Designing a nanobody against a cupin domain

A surface that mixes flat rings with charged side chains poses a chemical problem: a binder must cover the nonpolar patches while finding partners for the charges it shields from water. The target here, an (S)-ureidoglycine aminohydrolase cupin domain-containing protein from Mycobacteriales, has such a surface. All structures and binding verdicts below are computed, and none has been checked by experiment.

Target sequence: MTTSTSTSTAVISDARAIELEDWGPLPEATAEPMATAGKKLWTGDGVLEVGLWKCAPGPSRWVFETNESITVLEGRMTVSEEGGQTYDINAGDSAVFAKGWTGTWDIHETILKVYTVF

Starting nanobody: QVQLVESGGGLVQPGGSLRLSCAASRSTVVFYYMGWYRQAPGKERESVASHISGRPPKYADSVKGRFTISRDNAKNTVYLQMNSLKPEDTAVYYCTTREPYSYSSSWGQGTQVTVSS

This is the structural model for those sequences.
């Protein structure tokens, strides 16, 4: 048990230096295995969660059952919405994937991101 | 996180069969992702079989046609049916699951499968 619900403020300082836990290969990967690591930094009621996520290059396919906001700290990827547009997301960019979002992520350089599930 | 308990491992001769089970303890969980991995001595852990809800199951080439992943949602249990076992299948087998809203997977402690004459 490496995370707990907190009633105090959670601050992400120097995110690139935070020690990450091995979260294993990405299940959503559609080709070769893509290693992941991460750390849950804050957990609220229900699905509410804030954390860091690191993922090796490769393609993956997603069907979101919750909303997710991300800010990419390192790396770059291309995200393609099923039946919709394609976006390049680079370090410094933020994106929101609303509940029901279906599409692909194509990670070109190892991603490090802050994520919020709500 | 859900706790996972694997069972069904053991010693079996080449050509034999085993069925591994992976039960979720004390929790009702919607299995979005379920997977079986294995690790032989001195080797990296590798994916054996996996299933994401709404997609076809995926299998490692080395086990395709011999292994089948399945689930029983009423029992919160995932299975791996292993047929035509070979000495190369000898490994500790791990079950993993993930809820749809989380990036971190839950892992069992593993069950040993040994295939030898």
């Amino acid at each position: 048990m490496t995370t707990s619900t907190s009633t105090s403020t959670a601050v992400i300082s120097d995110a690139r230096a935070i020690e990450l836990e091995d979260w294993g290969p990405l299940p959503e990967a559609t080709a070769e295995p893509m290693a992941t690591a991460g750390k849950k930094l804050w957990t609220g009621d229900g699905v509410l969660e804030v954390g860091l996520w690191k993922c090796a290059p490769g393609p993956s396919r997603w069907v979101f059952e919750t909303n997710e906001s991300i800010t990419v700290l390192e790396g770059r990827m291309t995200v393609s919405e099923e039946g919709g547009q394609t976006y390049d997301i680079n370090a410094g960019d933020s994106a929101v994937f609303a509940k029901g979002w279906t599409g692909t992520w194509d990670i070109h350089e190892t991603i490090l991101k802050v994520y919020t599930v709500f | 996180q859900v706790q996972l308990v694997e069972s069904g491992g053991g010693l079996v001769q080449p050509g034999g069969s085993l069925r591994l089970s992976c039960a979720a303890s004390r929790s009702t969980v919607v299995f979005y992702y379920m997977g079986w991995y294995r690790q032989a001595p001195g080797k990296e852990r590798e994916s054996v079989a996996s299933h994401i809800s709404g997609r076809p199951p995926k299998y490692a080439d080395s086990v395709k046609g011999r292994f089948t992943i399945s689930r029983d949602n009423a029992k919160n249990t995932v299975y791996l049916q292993m047929n035509s076992l070979k000495p190369e299948d000898t490994a500790v087998y791990y079950c993993t699951t993930r809820e749809p809203y989380s990036y971190s997977s839950s892992w069992g402690q593993g069950t040993q499968v040994t295939v030898s004459s």

Residues are numbered sequentially along each chain, without an antibody numbering scheme. Mutations are always in the nanobody, and each round is built on and compared with the best design so far.

Round 1. What do Arg98Lys and Tyr103Ile, both in CDR3, do?

Result: The pair is predicted to diminish binding and is dropped. Arg98 lies against target Pro27 and forms a salt bridge with Glu28. Tyr103 nestles among target Trp23, Trp53, Trp62 and Tyr115, hydrogen-bonding to Glu68 and Lys113. The variant cannot be placed reliably. Lysine keeps the charge, whereas isoleucine lacks both ring and hydroxyl, making it the likelier, though unproven, cause.

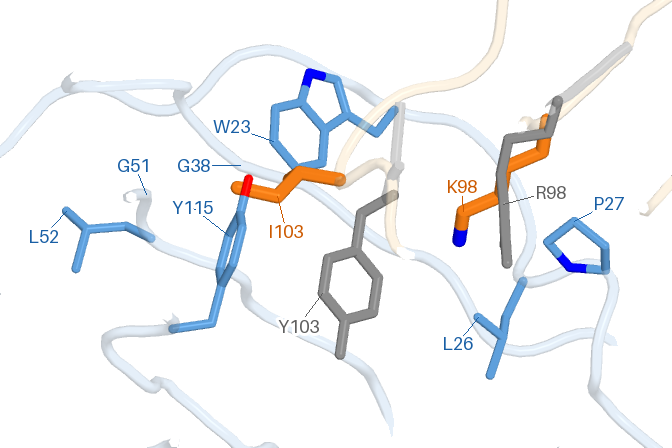
Tyr103Ile and Arg98Lys on the earlier design's pose near target Trp23, Pro27 and Tyr115, with old side chains gray, new ones orange and target residues blue. Throughout, dashed lines are the polar contacts of just the one model drawn; the text goes by what most predictions agree on, which may be fewer bonds.

Round 2. How does Tyr33Leu in CDR1 fare with Arg55Asp in CDR2?

Result: The variant is far inferior by the score and is set aside. Tyr33 rests on target Pro27, while Arg55 hydrogen-bonds to the backbone of target Arg61 despite their like charges. Aspartate might relieve that repulsion, but it is shorter, and leucine removes a ring from the proline. No dependable pose emerges to separate these effects.

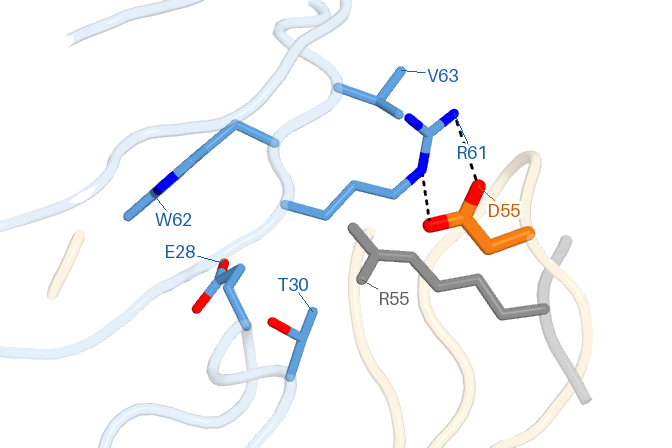
Arg55Asp near target Arg61, Trp62 and Val63.

Round 3. What follows from Ile52Phe in CDR2 and Ser105Met in CDR3?

Result: This is a predicted gain, and both mutations are carried forward. Ile52 touches target Pro27, and phenylalanine extends that contact to Glu28. Ser105 only grazes target Trp23, whereas methionine reaches Pro27. Hydrogen bonds from nanobody Tyr32, Arg55 and Lys58 disappear, so better nonpolar coverage of the proline loop seems to outweigh them.

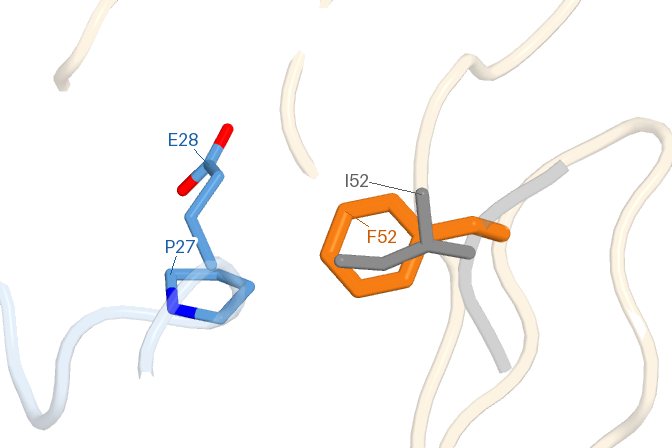
Ile52Phe beside target Pro27 and Glu28.

Round 4. What happens with Tyr101Lys in CDR3?

Result: By the model, this variant is less likely to bind, so tyrosine stays. Both side chains touch target Val47, and the contacts alone do not explain the difference. A flexible, charged chain may cover valine less well than a ring does.

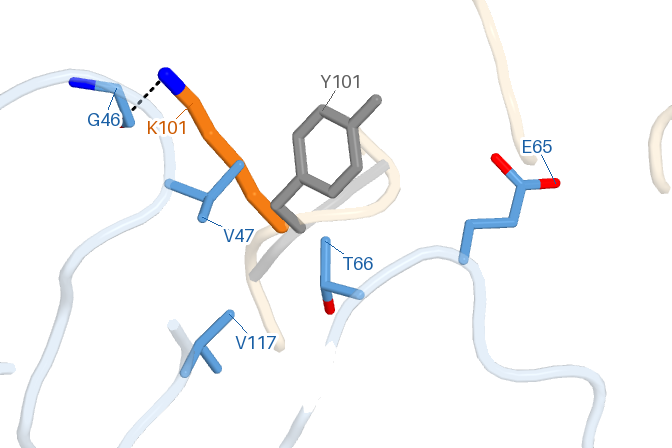
Tyr101Lys near target Val47, Glu65 and Thr66.

Round 5. What do Arg98Tyr and Met105Trp do in CDR3?

Result: They bring a large predicted loss and are discarded. Tyrosine cannot reproduce the salt bridge from Arg98 to target Glu28, and tryptophan may be too bulky where methionine meets target Pro27. The variant's placement is uncertain, so either could be responsible.

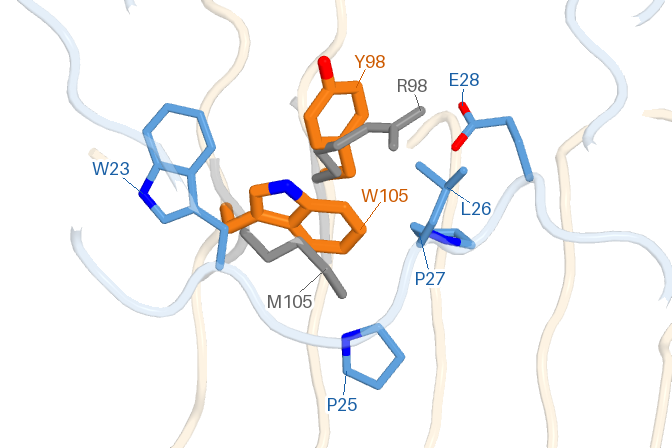
Arg98Tyr and Met105Trp on the earlier design's pose, near target Trp23, Pro27 and Glu28.

Round 6. How does the design respond to Phe52Tyr and Met105Leu?

Result: The pair is predicted to be severely damaging and is not kept. Both original residues contact target Pro27, and the variant has no trustworthy pose. An added hydroxyl and a branched chain are modest changes, which suggests a tight fit for at least one of these positions.

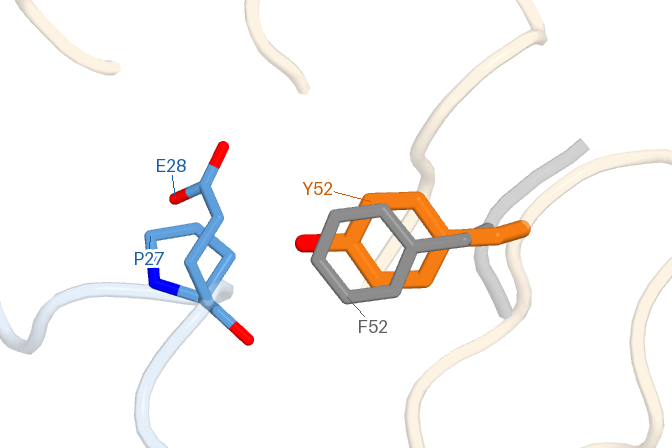
Phe52Tyr on the earlier design's pose, beside target Pro27 and Glu28.

Round 7. What about Tyr33Gln with Phe52Trp?

Result: This variant is inferior by the score and is left behind. Both original rings lie against target Pro27, as aromatic faces often do with proline. Glutamine removes one ring and tryptophan enlarges the other, but with no reliable pose the cause stays open.

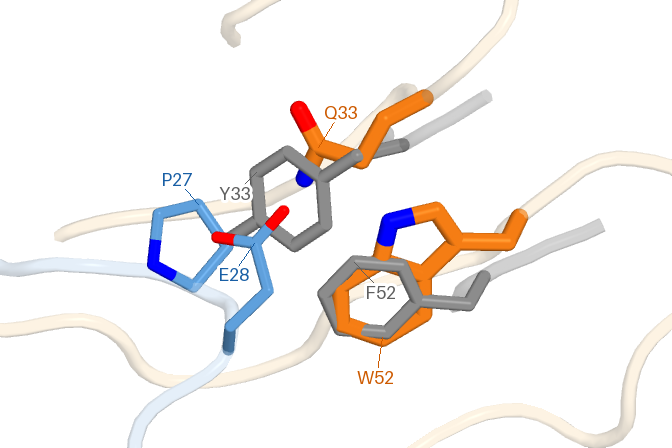
Phe52Trp and Tyr33Gln near target Pro27 and Glu28.

Round 8. What does Tyr33Phe do alone?

Result: It is predicted to be tolerated, with essentially no change, and the best design so far keeps tyrosine. Phenylalanine holds the contact with target Pro27, and nanobody Lys58 regains a hydrogen bond to the backbone of target Ala29. The hydroxyl at position 33 appears dispensable.

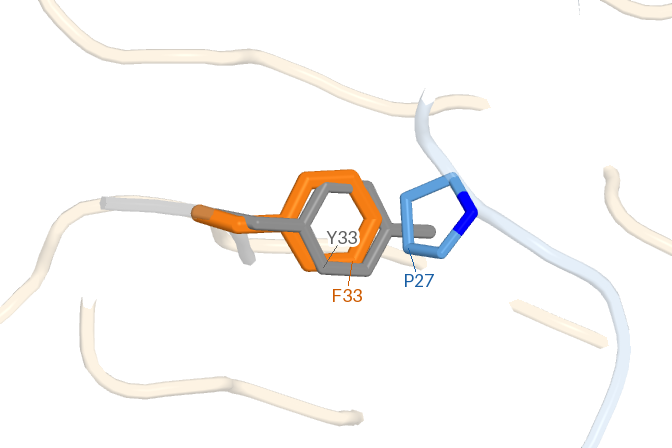
Tyr33Phe beside target Pro27.

Round 9. What comes of Tyr101Asn and Tyr103Gly?

Result: Predicted binding falls sharply, and both tyrosines stay. Asparagine offers target Val47 little nonpolar surface, and glycine has no side chain to fill the aromatic pocket or reach target Glu68 and Lys113. Either loss could explain why the model finds no convincing placement.

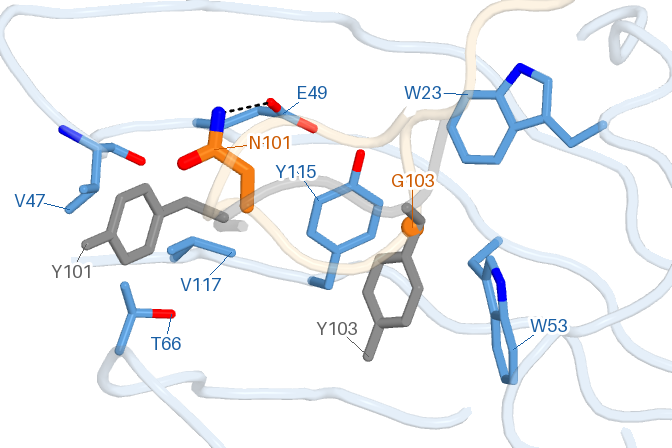
Tyr103Gly and Tyr101Asn near target Trp23, Val47, Trp53 and Tyr115.

Round 10. What is the effect of Thr28Asn in CDR1 with Ser104Arg in CDR3?

Result: The pair is predicted to boost binding greatly, and both are carried forward. Nanobody position 28 makes no lasting contact before or after. Ser104 hydrogen-bonds to target Lys40, whereas arginine forms a salt bridge with target Glu21, and both touch Trp23. Nanobody Met105 also gains a backbone-to-backbone hydrogen bond with target Trp23 and contacts with Gly24 and Pro25. This points toward arginine, although the round does not isolate it.

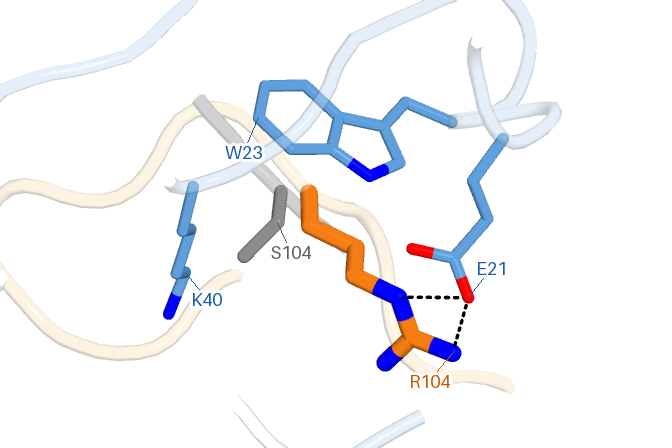
Ser104Arg near target Glu21, Trp23 and Lys40.

Round 11. What does reversing the charge with Arg104Glu do?

Result: It is a predicted loss, so arginine remains. Glutamate still touches target Trp23 and forms a salt bridge with Lys40, but it sits near the like charge of Glu21. Nanobody Met105 loses its newly gained backbone bond and contacts. Pairing with target Glu21 appears more valuable than pairing with Lys40.

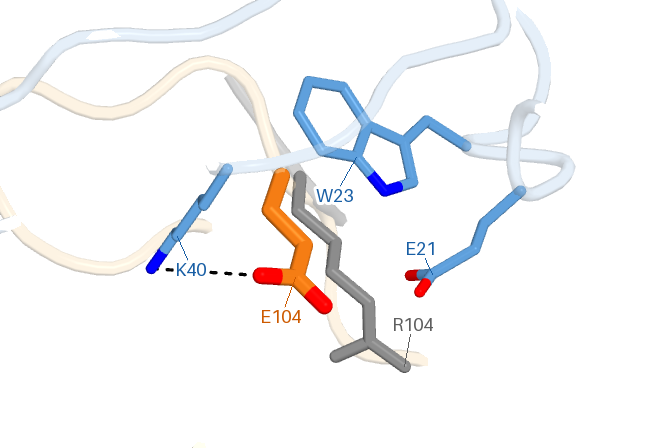
Arg104Glu among target Glu21, Trp23 and Lys40.

Round 12. How do Tyr33Leu and Phe52Gln fare together?

Result: By the model, the variant is much less likely to bind, and it is dropped. It cannot be positioned with confidence, plausibly because both rings against target Pro27 are gone, one replaced by a branched chain and the other by a polar amide.

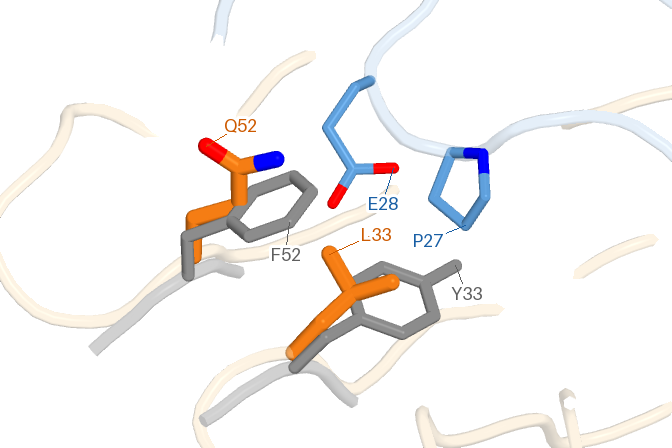
Phe52Gln and Tyr33Leu near target Pro27 and Glu28.

Round 13. What happens when Tyr33Glu accompanies Tyr101Phe?

Result: The combination is far inferior by the score and is not adopted. Tyr101 by now touches target Val47, Glu65 and Thr66, and phenylalanine removes only its hydroxyl. Glutamate replaces the ring on target Pro27 with a negative charge one residue from Glu28. That seems the harsher change, but no firm pose supports the inference.

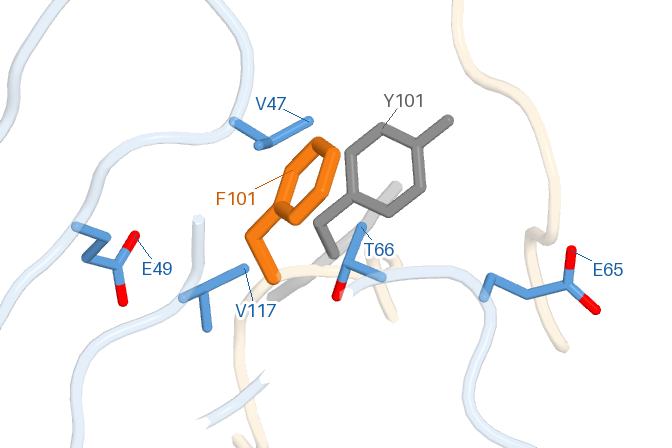
Tyr101Phe on the earlier design's pose, near target Val47, Glu65 and Thr66.

Round 14. What do Tyr32Asp in CDR1 and Phe52Ile do?

Result: They are predicted to be strongly damaging and are discarded. Tyr32 leans on target Glu65, whereas aspartate sits near target Glu28, where repulsion is likely. Isoleucine keeps target Pro27 but loses Glu28. The nanobody also loses the backbone bond from Met105 and the contact between its framework Trp107 and target Pro25.

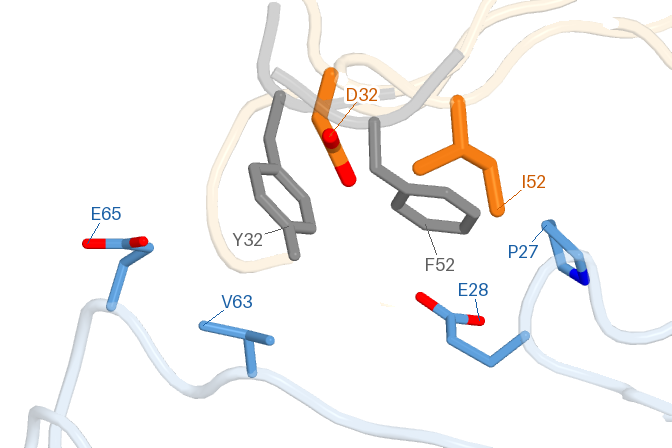
Phe52Ile and Tyr32Asp near target Pro27, Glu28 and Glu65.

Round 15. What does Phe52Leu do by itself?

Result: The predicted loss is large, and phenylalanine stays. Leucine still touches target Pro27 and Glu28, and nanobody Arg55 regains its hold on target Arg61, yet the backbone bond between Met105 and target Trp23 disappears. This single mutation shows that position 52 matters, perhaps because a flat ring seats the nanobody in a way leucine cannot.

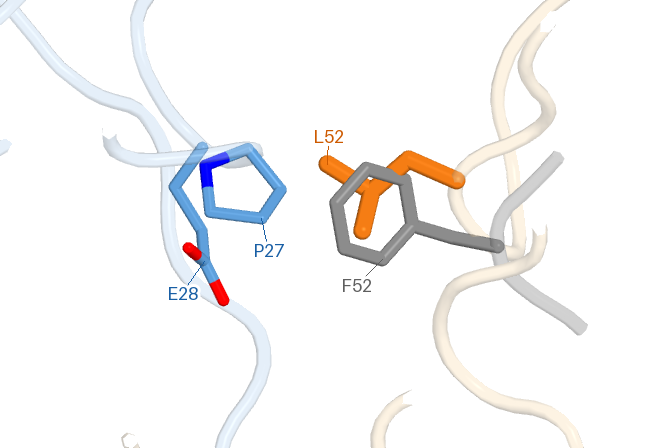
Phe52Leu beside target Pro27 and Glu28.

Round 16. What follows from Tyr103Trp and Arg104Leu?

Result: The pair is predicted to diminish binding sharply and is set aside, with no credible pose. Tryptophan is bulkier and lacks the hydroxyl suited to target Glu68 and Lys113, while leucine cannot form a salt bridge with target Glu21. Their separate costs are unknown.

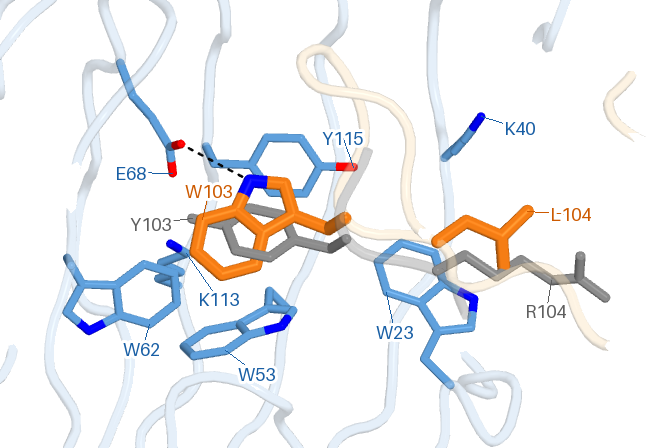
Tyr103Trp and Arg104Leu near target Trp23, Trp53, Glu68 and Lys113.

Round 17. How do Tyr32Arg and Tyr33Thr perform?

Result: The model finds this variant far less likely to bind, so both tyrosines remain. Arginine could in principle pair with target Glu65, which Tyr32 touches, but threonine offers target Pro27 much less surface than a ring. The placement is too uncertain to apportion the loss.

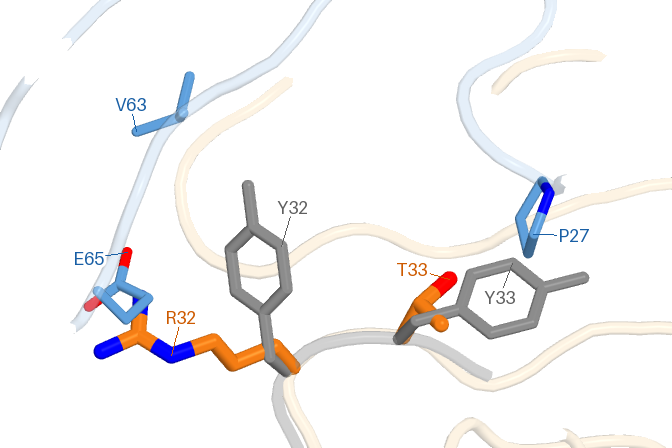
Tyr32Arg and Tyr33Thr on the earlier design's pose, near target Pro27, Val63 and Glu65.

Round 18. What happens on restoring starting residues with Phe52Ile and Arg104Ser?

Result: This reversal is far inferior by the score and is dropped. Isoleucine gives up target Glu28, and serine trades the salt bridge with target Glu21 for a hydrogen bond to Lys40. Met105 again loses its backbone bond. New hydrogen bonds from nanobody Arg55 and Ser102 apparently do not compensate.

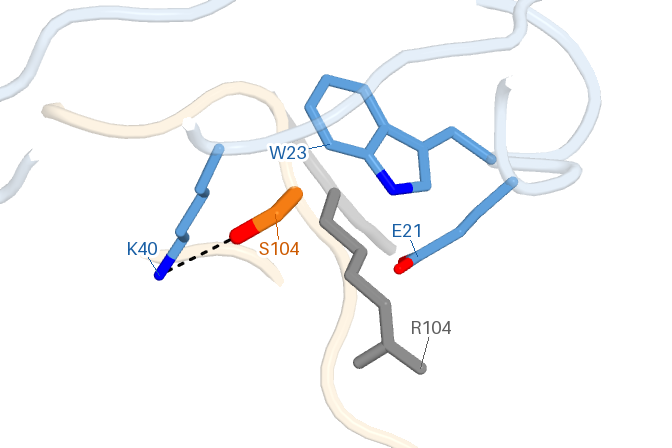
Arg104Ser near target Glu21, Trp23 and Lys40.

Round 19. What does Ser102Gly in CDR3 do?

Result: It is predicted to be advantageous and is kept. Serine only brushes target Lys40, and glycine makes no persistent contact, so contacts do not explain the gain. Glycine's backbone freedom may help neighbouring Tyr101 and Tyr103 settle.

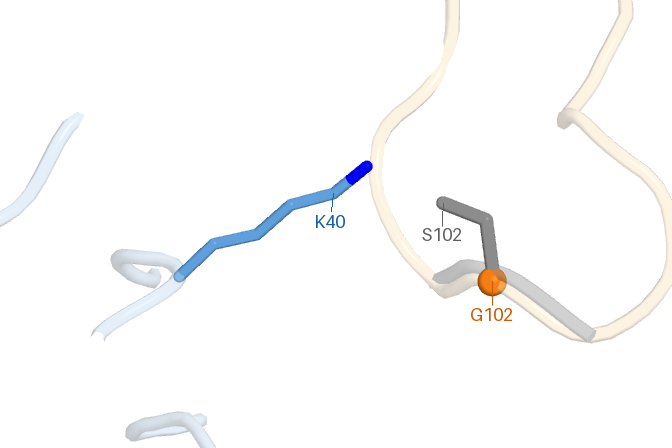
Ser102Gly near target Lys40.

The best design overall comes from round 19 and carries Thr28Asn, Ile52Phe, Ser102Gly, Ser104Arg and Ser105Met. It is far superior to the start by the score, and its interface is predicted with confidence.

Final nanobody: QVQLVESGGGLVQPGGSLRLSCAASRSNVVFYYMGWYRQAPGKERESVASHFSGRPPKYADSVKGRFTISRDNAKNTVYLQMNSLKPEDTAVYYCTTREPYGYRMSWGQGTQVTVSS

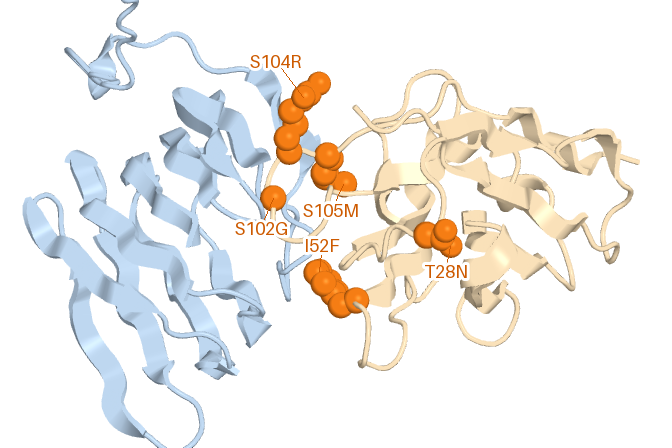
The whole final complex, with the target pale blue, the nanobody pale orange and the side chains that differ from the start as orange spheres.

For this target, the predictions favor surrounding its Pro27 with rings: phenylalanine at nanobody position 52 and tyrosine or phenylalanine at 33. Met105 follows the target's Gly24, Pro25 and Pro27 and bonds to the backbone of Trp23, while framework Tyr37 and Trp107 add cover on Pro25. Tyr103 fills the target's aromatic pocket and hydrogen-bonds to Glu68 and Lys113, and Arg98 pairs with target Glu28, although positions 98, 103 and 105 are only ever changed alongside others. The predictions also favor arginine at 104 facing target Glu21, tyrosine at 101 against target Val47, and glycine at 102.

The clearest things to avoid are leucine at 52, lysine at 101 and glutamate at 104, each a predicted loss on its own. Paired mutations also warn against removing the rings at 32, 33 and 103, or bringing negative charge toward target Glu28.